A binder for this site on phosphopantetheine adenylyltransferase has to satisfy two kinds of chemistry at once. An exposed strand edge offers backbone hydrogen bonds, while the surface around it mixes greasy side chains with polar and charged ones. All structures and outcomes here are computed predictions, and none has been checked at the bench.

Target sequence: MSKIAIFPGSFDPFTKGHEDIVRRSLPLFDKVIIAIGNNAQKNRYFEIDYIIPKIESCFEKTDNVEVKVFKGLTAEFAKESGAQFLIRGLRNTTDFEYENSISQANKYLWKDLETVFMITSPHLAYISSSLIRDIHKYDGDVSGFLPYKI

Starting binder, a 79-residue miniprotein: MRGQAYIEVVQDRAEGDRRRLRIRFRDSEDRVVAEAEAEALARDILDEIRRQARKFFSPEERRKYFRGGIIIRMIFRRR

In silico complex, binder last:
Amino acid sequence: MSKIAIFPGSFDPFTKGHEDIVRRSLPLFDKVIIAIGNNAQKNRYFEIDYIIPKIESCFEKTDNVEVKVFKGLTAEFAKESGAQFLIRGLRNTTDFEYENSISQANKYLWKDLETVFMITSPHLAYISSSLIRDIHKYDGDVSGFLPYKI
Amino acid sequence: MRGQAYIEVVQDRAEGDRRRLRIRFRDSEDRVVAEAEAEALARDILDEIRRQARKFFSPEERRKYFRGGIIIRMIFRRR
């Protein structure tokens, strides 16, 4: 049975922290799907069509990473994708209780879904999409936080 | 393909917000090298995992699980 994991997020933008999580997950799974959530809110800073090729460029040397877009519940997307694992990235332990409760709710919605938590490498933990958006909004250089050029 | 050492946590509900935990430390070949049972509040599960690791592992050995980030596979028991 193939081990398929999804890594959901807004990825606005996809950061070196996100890249670290994906690369650390590759030995554990046969396929990793980077799943961009496109819920009804229209507040993206980077358009999804712009971000997809940037993410794909990070993984050109691997054959088991895919990028997909989804709407609605993460657990339903996991079921539709045949995924058994949900990857959650955490920057610290403070958010673990919340994320653990979300993972139990997702398990209720799809019983074959397991959650794997990955706490971000310490040297990347300060990087967030919101920090990058703030810097970029005022024409600051964000290249050090991204695994691709924009 | 090389695996990574990781922590497997089986959770079952106990009283209220408490969870009954079976904590398994798995090596890069997916073998269980240490296992413990504990109870903790949901918010304290990570602290409990660290506490159990101190019982079984030297500081150097613990780095396999905690340095560079932590990988935790969560399993929820069904009734």
């Amino acid at each position: 049975m193939s081990k398929i994991a999804i890594f959901p997020g807004s990825f606005d933008p996809f950061t070196k922290g996100h890249e670290d999580i994906v690369r650390r997950s590759l030995p554990l799974f046969d396929k990793v799907i980077i799943a961009i959530g496109n819920n009804a809110q229209k507040n993206r800073y980077f358009e999804i069509d712009y971000i997809i090729p940037k993410i794909e460029s990070c993984f050109e040397k691997t054959d088991n990473v895919e990028v997909k877009v989804f709407k609605g519940l993460t657990a339903e997307f996991a079921k539709e994708s045949g995924a058994q694992f949900l990857i959650r990235g955490l920057r610290n332990t403070t958010d673990f209780e919340y994320e653990n409760s979300i993972s139990q709710a997702n398990k209720y919605l799809w019983k074959d879904l397991e959650t794997v938590f990955m706490i971000t490498s310490p040297h990347l933990a300060y990087i967030s999409s919101s920090l990058i958006r703030d810097i970029h909004k005022y024409d600051g250089d964000v290249s050090g936080f991204l695994p691709y050029k924009i | 393909m090389r695996g990574q050492a990781y922590i497997e946590v089986v959770q079952d509900r106990a009283e209220g917000d408490r969870r009954r935990l079976r904590i398994r430390f798995r090596d890069s070949e997916d073998r269980v090298v240490a296992e413990a049972e504990a109870e903790a509040l949901a918010r304290d599960i990570l602290d409990e995992i660290r506490r159990q690791a101190r019982k079984f592992f030297s500081p150097e050995e613990r780095r396999k699980y905690f340095r560079g980030g932590i990988i935790i596979r969560m399993i929820f028991r069904r009734r």

The binder's residues 70 to 74, running into its fourth strand, pair with the target's Thr115, Phe117 and Ile119, while its first helix lies against the target's Thr93, Phe96 and Glu97. Each round makes swaps in the current lead, the best binder so far.

## Round 1

Are L46I, G68Q and R73Q together deleterious to binding? Yes, they are predicted to be, and the starting design remains the lead.

In the lead, helix residue Leu46 rests on the target's Thr93 and Phe96, and the loop backbone at Gly68 hydrogen-bonds to the target's Arg24 and Ser121. On the fourth strand, Arg73 forms a salt bridge with the target's Glu114 and lies over Val116. Glutamine cannot supply that charge, which may matter, but the variant has no reliable placement to inspect.

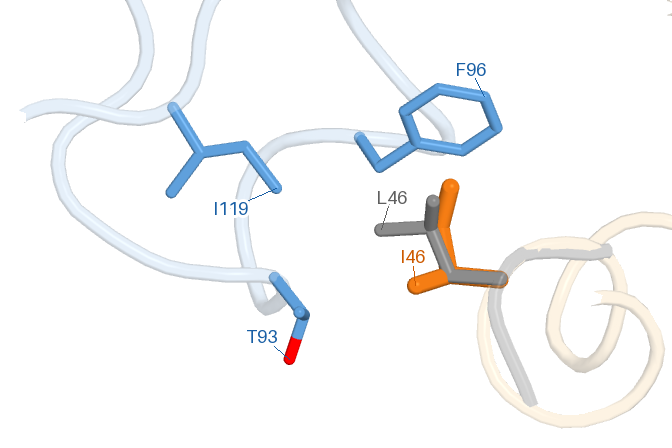
L46I near the target's Thr93, Phe96 and Ile119, with the variant overlaid on the earlier pose (old side chain gray, new orange, target blue). These views use one predicted model apiece and draw its polar contacts as dashes; a bond that most other predictions lack is treated as absent in the text.

## Round 2

Is a variant with M1V, R43Y and G68N likely to gain or lose affinity? Likely neither: predicted affinity roughly holds, and the lead is unchanged.

The binder's Met1 only grazes the target's Phe29, helix residue Arg43 leans on the target's Glu97, and Gly68 bonds through its backbone. These side chains may contribute little, though the new contacts are too uncertain to say.

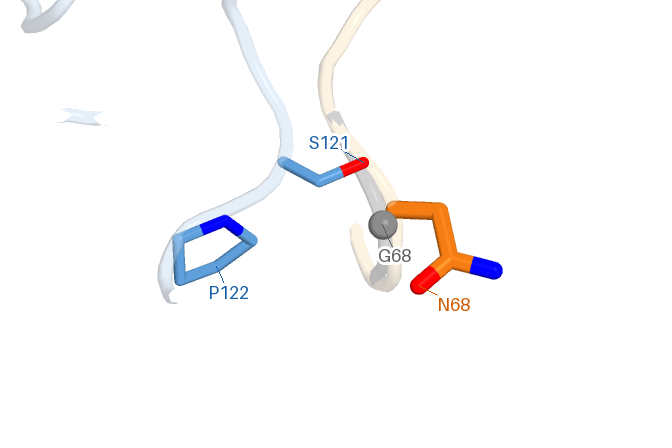
G68N beside the target's Ser121 and Pro122.

## Round 3

I72M with R73E: good idea or bad? Bad, by prediction; binding drops and the lead stays.

The binder's Ile72 pairs backbone to backbone with the target's Phe117, and methionine favors strands less than isoleucine does. Glu73 would set a negative charge opposite the target's Glu114. Either could explain the loss, and no dependable pose emerges.

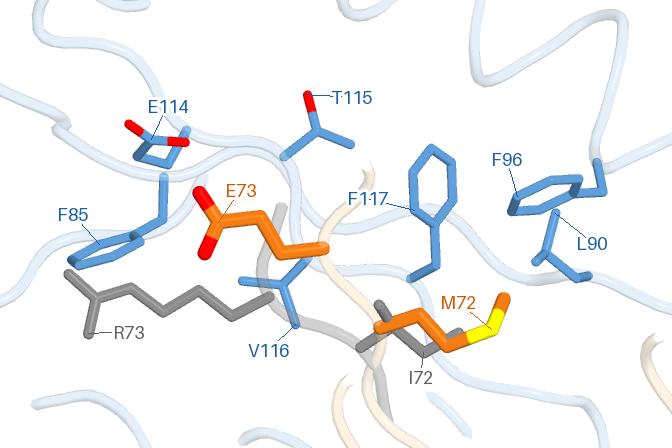
I72M and R73E with the target's Phe96, Glu114, Val116 and Phe117.

## Round 4

Do R43L and G68E loosen the binder's hold? No, the modelled hold becomes firmer, and this variant becomes the current lead.

Leu43 rests against the target's Glu97 as arginine did. Glu68 gives up glycine's backbone hydrogen bonds and merely brushes the target's Arg24, Ser121 and Pro122. These contacts do not explain the gain.

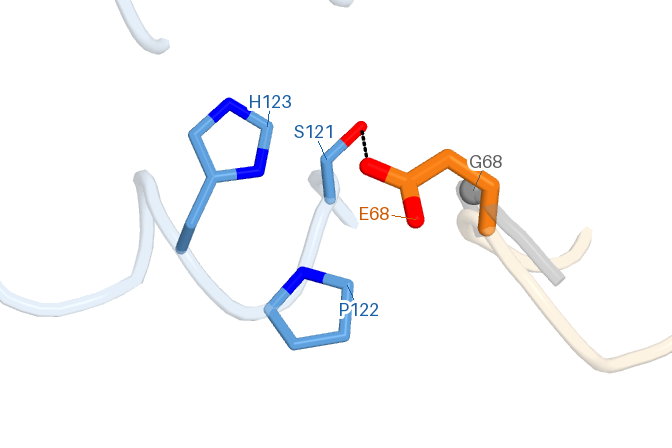
G68E near the target's Ser121, Pro122 and His123.

## Round 5

Do M74F and I75E make a weaker or stronger partner? Much weaker, the prediction suggests, so neither is kept.

On the binder's fourth strand, Met74 pairs with the backbone of the target's Thr115 and nestles against Phe117, while Ile75 hardly reaches the target's Glu114. A rigid ring may fit poorly where flexible methionine sits, and Glu75 could repel Glu114. The variant's position is unresolved.

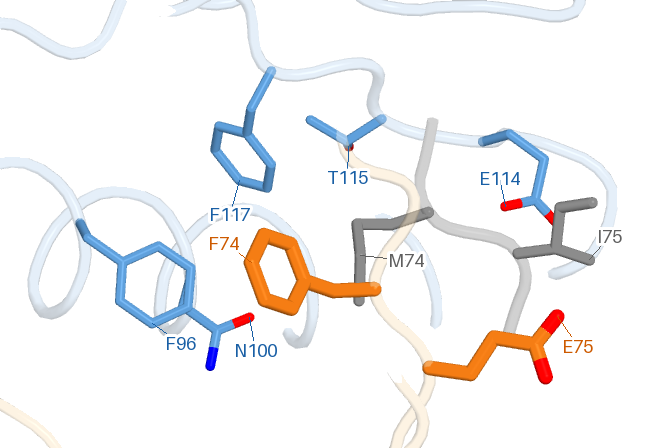
M74F and I75E with the target's Phe96, Glu114, Thr115 and Phe117.

## Round 6

Would Y6Q, R50Y, I70L and R73M be worth keeping? No, predicted binding declines sharply.

In the lead, first-strand Tyr6 touches the target's Leu28, helix residue Arg50 skims the target's Thr93, and Ile70 meets the target's Ile119 through both backbone and side chain. Methionine at 73 could still cover the target's Val116 but cannot form the salt bridge. With four swaps and no trustworthy pose, the cause stays open.

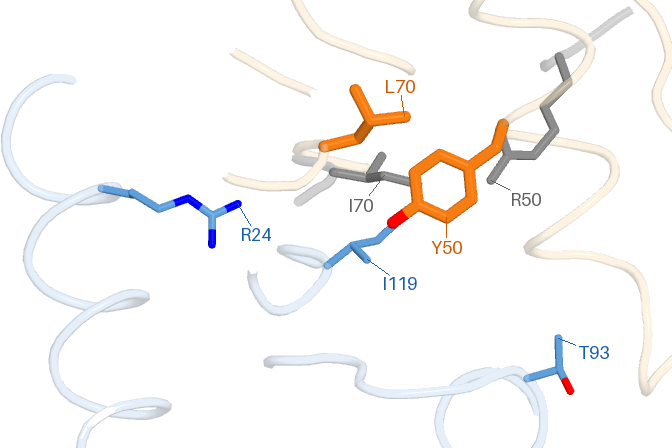
I70L and R50Y with the target's Arg24, Thr93 and Ile119.

## Round 7

Is combining I45F with R73E harmful to binding? Yes, severely so in the prediction, and the lead stands.

Helix residue Ile45 has only a glancing contact with the target's Asn100, and phenylalanine adds bulk there. Glu73 again replaces attraction to the target's Glu114 with likely repulsion. The variant cannot be placed with certainty, but charge reversal is a suspect shared with round 3.

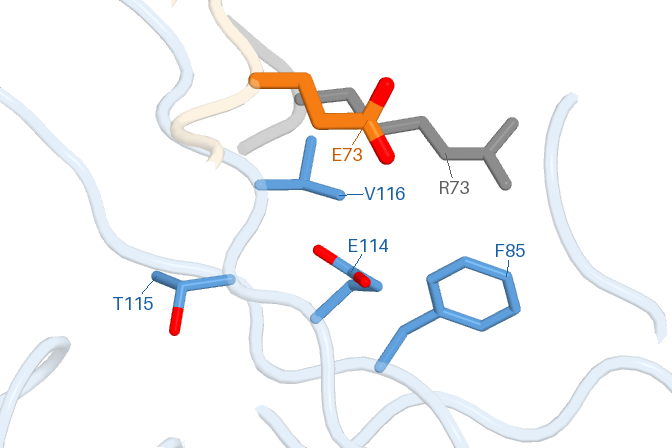
R73E among the target's Phe85, Glu114, Thr115 and Val116.

## Round 8

Should R2K, E68G and F76Y raise or lower affinity? They are expected to raise it, and all three enter the lead.

At the end of the fourth strand, Tyr76 keeps phenylalanine's packing against the target's Ser103, Gln104 and Lys107 and adds hydrogen bonds to Asn100 and Ser103. A ring with a hydroxyl seems well suited to this polar helix face. Gly68 recovers its backbone bonds to the target's Arg24 and Ser121.

Lys2, like the arginine before it, makes only light contact around the target's Pro27. The binder's Met1 now settles on the target's Leu28, Phe29 and Phe85, while its Tyr6 loses its packing against Leu28. No single swap can claim the gain.

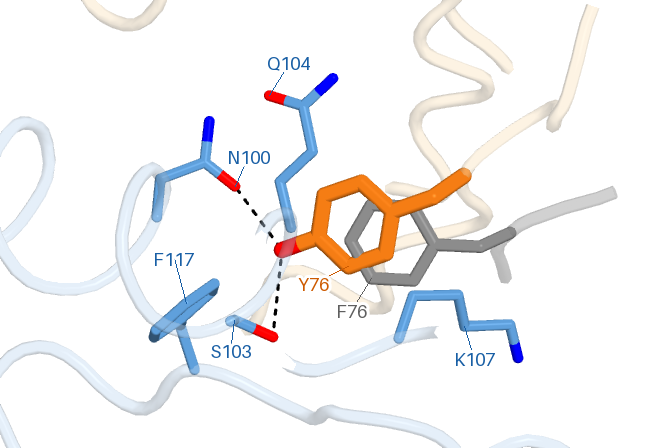
F76Y with the target's Asn100, Ser103, Gln104 and Lys107.

## Round 9

Is L43R plus L46E a good move or a bad one? A very bad one, as computed binding plunges; the lead is retained.

In the binder's helix, Leu43 sits on the target's Glu97, and Leu46 covers the target's Thr93, Phe96 and Ile119. No clear pose survives, but burying a carboxylate in that largely greasy patch would be costly. Arg43 was already present in the starting design, making Glu46 the likelier cause.

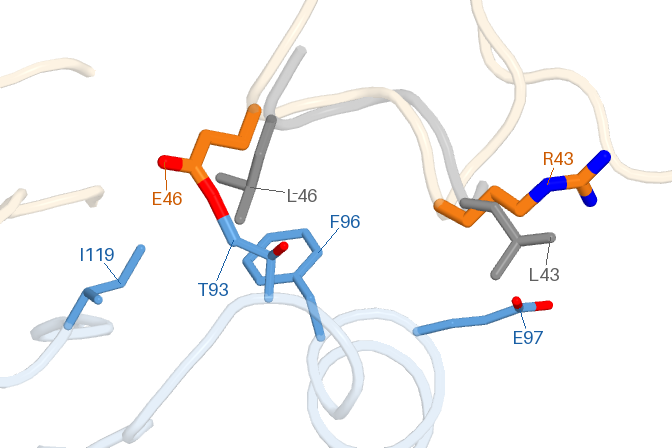
L46E and L43R with the target's Thr93, Phe96, Glu97 and Ile119.

## Round 10

Do R13N and L43R reduce how well the binder holds on? No, the predicted grip tightens, giving a new lead.

Loop residue 13 trades arginine's hydrogen bond to the target's Tyr108 for asparagine's to Gln104. Arg43 scarcely reaches the target's Glu97, where leucine made fuller contact. The source of the gain is unclear, but tolerance of Arg43 strengthens the case against Glu46 in round 9.

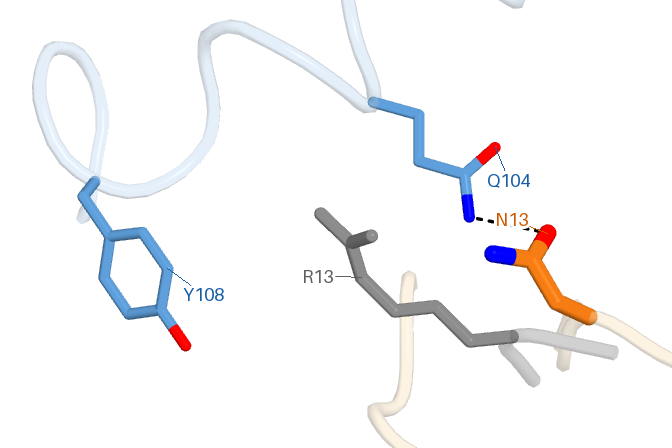
R13N beside the target's Gln104 and Tyr108.

## Round 11

Is the variant with N13P, Y65R, R67P and I70L a weaker or stronger partner? Stronger, it appears from the model, and it takes over as the lead.

Pro13 loses the bond to the target's Gln104, and Pro67 loses a faint contact with the target's Arg24. Position 65, in the binder's second helix, makes no lasting contact before or after. Leu70 keeps the backbone pairing with the target's Ile119 without isoleucine's packing, and the binder's Tyr76 gains a bond to the backbone of the target's Asn100.

The prolines may help by stiffening loops, though the contacts cannot show this. I70L also appeared in round 6, so it is evidently tolerable in at least some company.

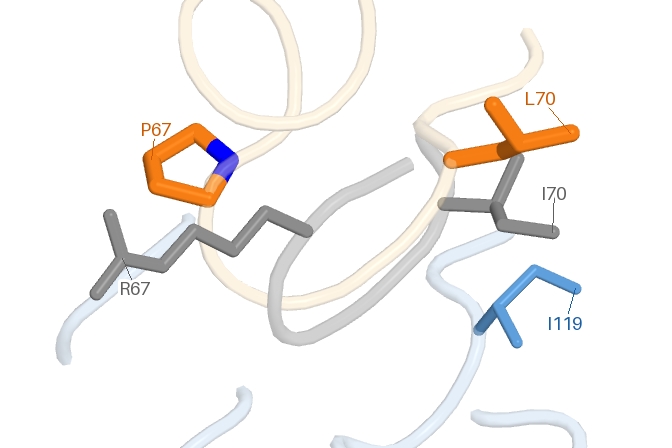
I70L and R67P, shown with the target's Ile119.

## Round 12

If R73W and M74I were adopted, would binding benefit? No, it is predicted to fall steeply, so both are dropped.

Tryptophan cannot replace Arg73's salt bridge with the target's Glu114. Isoleucine branches near the backbone and may not fit against the target's Phe117 as Met74 does. Without a credible pose, the two effects cannot be separated.

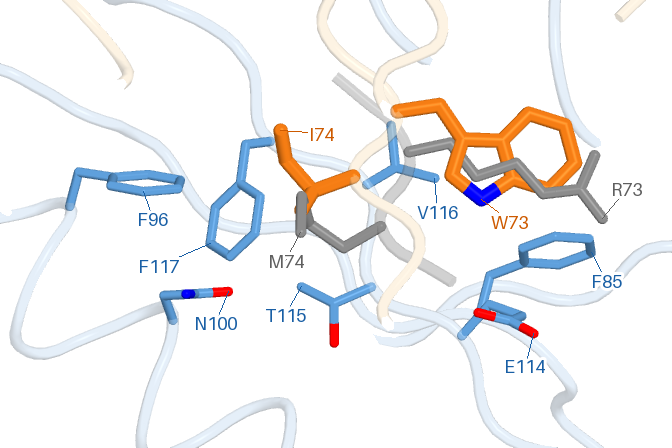
M74I and R73W with the target's Glu114, Thr115, Val116 and Phe117.

## Round 13

Are G69M and I72T detrimental to binding? Yes, the predicted damage is large, and the lead holds.

The binder's Gly69 hydrogen-bonds through its backbone to the target's Arg24, possibly in a loop shape that a side chain would strain. Threonine could preserve Ile72's pairing with the target's Phe117 but is smaller and more polar. Both explanations are tentative, since the variant's docking is uncertain.

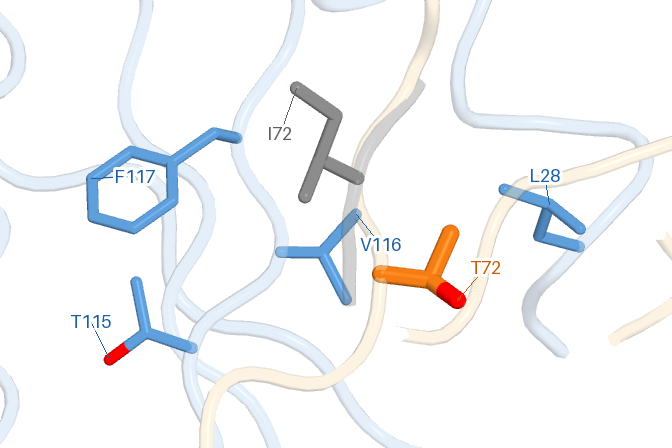
I72T near the target's Thr115, Val116 and Phe117, with the variant overlaid on the earlier pose.

## Round 14

Are M1T, G69D and Y76S likely to bring a gain or a loss of affinity? A heavy loss is predicted, and none is carried forward.

Asp69 gains a salt bridge with the target's Arg24 and a hydrogen bond to Ser121. However, Thr1 abandons methionine's hydrophobic patch on the target, formed by Leu28, Phe29, Phe85 and Val116. Ser76 loses tyrosine's packing and hydrogen bonds, leaving a slight touch on the target's Lys107. The new polar contacts apparently cannot repay those losses, and a hydroxyl at 76 seems to need the ring's reach.

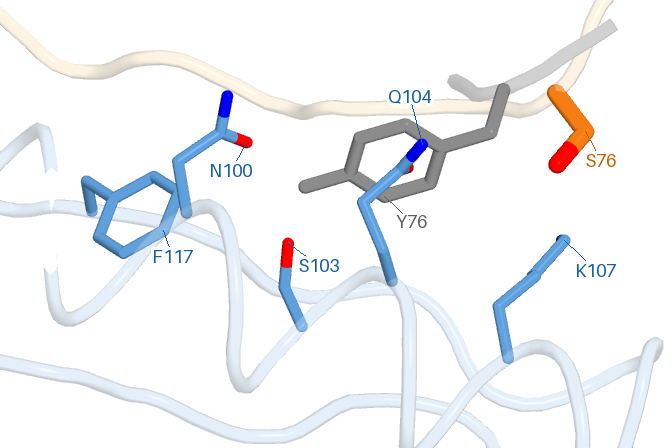
Y76S with the target's Asn100, Ser103, Gln104 and Lys107.

## Round 15

Q11L, L46N and R50K: wise or unwise for binding? Unwise; modelled binding drops a long way, and the lead stays.

First-strand Gln11 hydrogen-bonds to the target's Asn100 and Gln104, which leucine's side chain cannot do. Asn46 would bring a polar amide to the target's Phe96 and Ile119. R50K is a mild swap at a marginal contact, so the other two are likelier causes, although no firm pose confirms it.

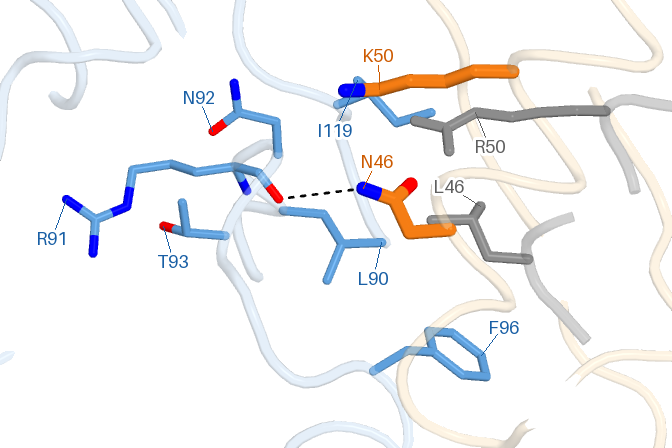
L46N and R50K with the target's Thr93, Phe96 and Ile119.

## Round 16

Do G3P, Y6V, R43E and I71Y weaken the hold on the target? Yes, the computed hold is greatly reduced, and all are discarded.

The binder's Gly3, Tyr6 and Arg43 lie only lightly against the target's Pro27, Leu28 and Glu97, respectively, though Glu43 could introduce repulsion. Fourth-strand Ile71 fits against the target's Leu28 and Met118, where tyrosine may be too large. The variant's contacts cannot be read reliably.

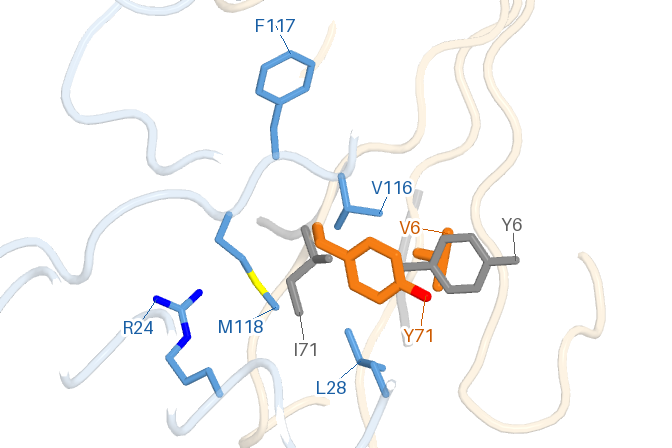
I71Y and Y6V with the target's Arg24, Leu28 and Met118.

## Round 17

Do Q4V and M74F yield a stronger or weaker partner? Far weaker, according to the prediction, leaving the lead in place.

The binder's loop residue Gln4 rests on the target's Leu28, a contact valine might plausibly keep. No convincing pose forms, and as in round 5, phenylalanine replaces Met74 beside the target's Phe117. The repetition suggests a poor fit without proving it.

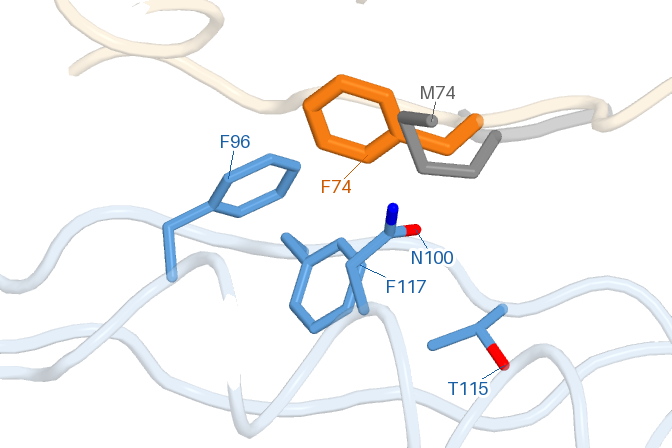
M74F with the target's Phe96, Asn100, Thr115 and Phe117.

## Round 18

Would Q11K and I71Y be worth adopting? No, expected binding deteriorates badly, and the lead is unchanged.

Lysine can donate hydrogen bonds but cannot accept them as Gln11's amide can, which may matter beside the target's Asn100 and Gln104. Tyr71 may again crowd the target's Leu28 and Met118. The pose is too doubtful to assign blame.

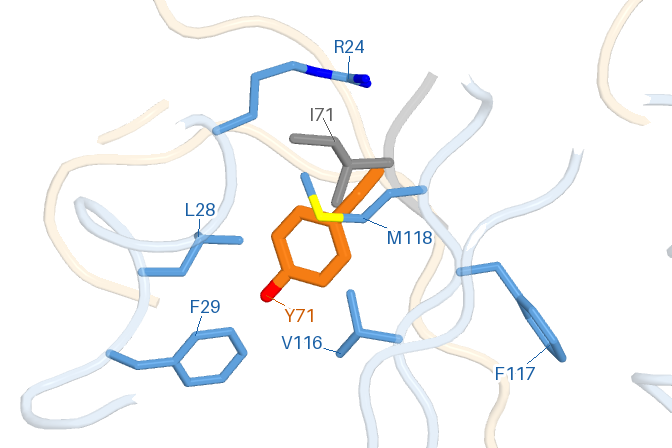
I71Y near the target's Leu28, Val116 and Met118, with the variant overlaid on the earlier pose.

## The best design and its lessons

The round 11 design is the best overall, with a confidently modelled interface and far better predicted binding than the start. Its net swaps are R2K, R13P, Y65R, R67P, I70L and F76Y.

Final binder: MKGQAYIEVVQDPAEGDRRRLRIRFRDSEDRVVAEAEAEALARDILDEIRRQARKFFSPEERRKRFPGGLIIRMIYRRR

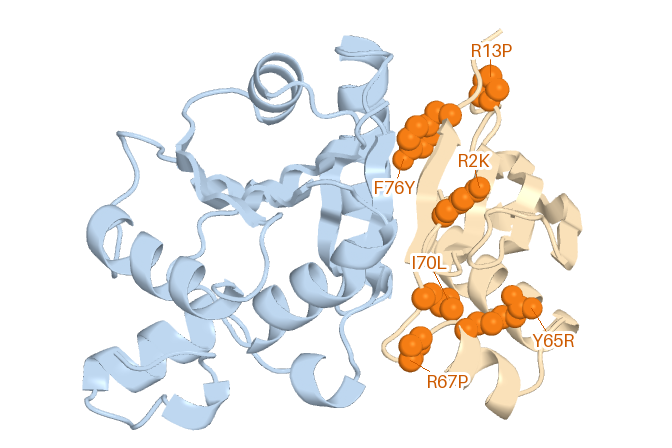
The final complex, with the target pale blue, the binder pale orange and side chains that differ from the start as orange spheres.

Because swaps always came in groups, preferences at single positions are inferences. The predictions favor a binder strand paired with the target's Thr115, Phe117 and Ile119, carrying compact hydrophobic Ile71 against Leu28 and Met118, positive Arg73 opposite Glu114, and flexible Met74 against Phe117. The preceding loop bonds through its backbone at Gly68 and Gly69, though position 68 tolerates some alternatives.

On either side, they favor greasy binder residues on greasy target surface: Met1 on the patch around Leu28 and Phe29, and Ile45 and Leu46 on Phe96. The target's polar helix face, from Asn100 to Lys107, suits the binder's Gln11 amide and the ring and hydroxyl of its Tyr76.

The predictions argue against losing the positive charge at binder position 73, placing aromatic rings at 71 or 74, making 46 polar, replacing the amide at 11, or shrinking the side chains at 1 and 76.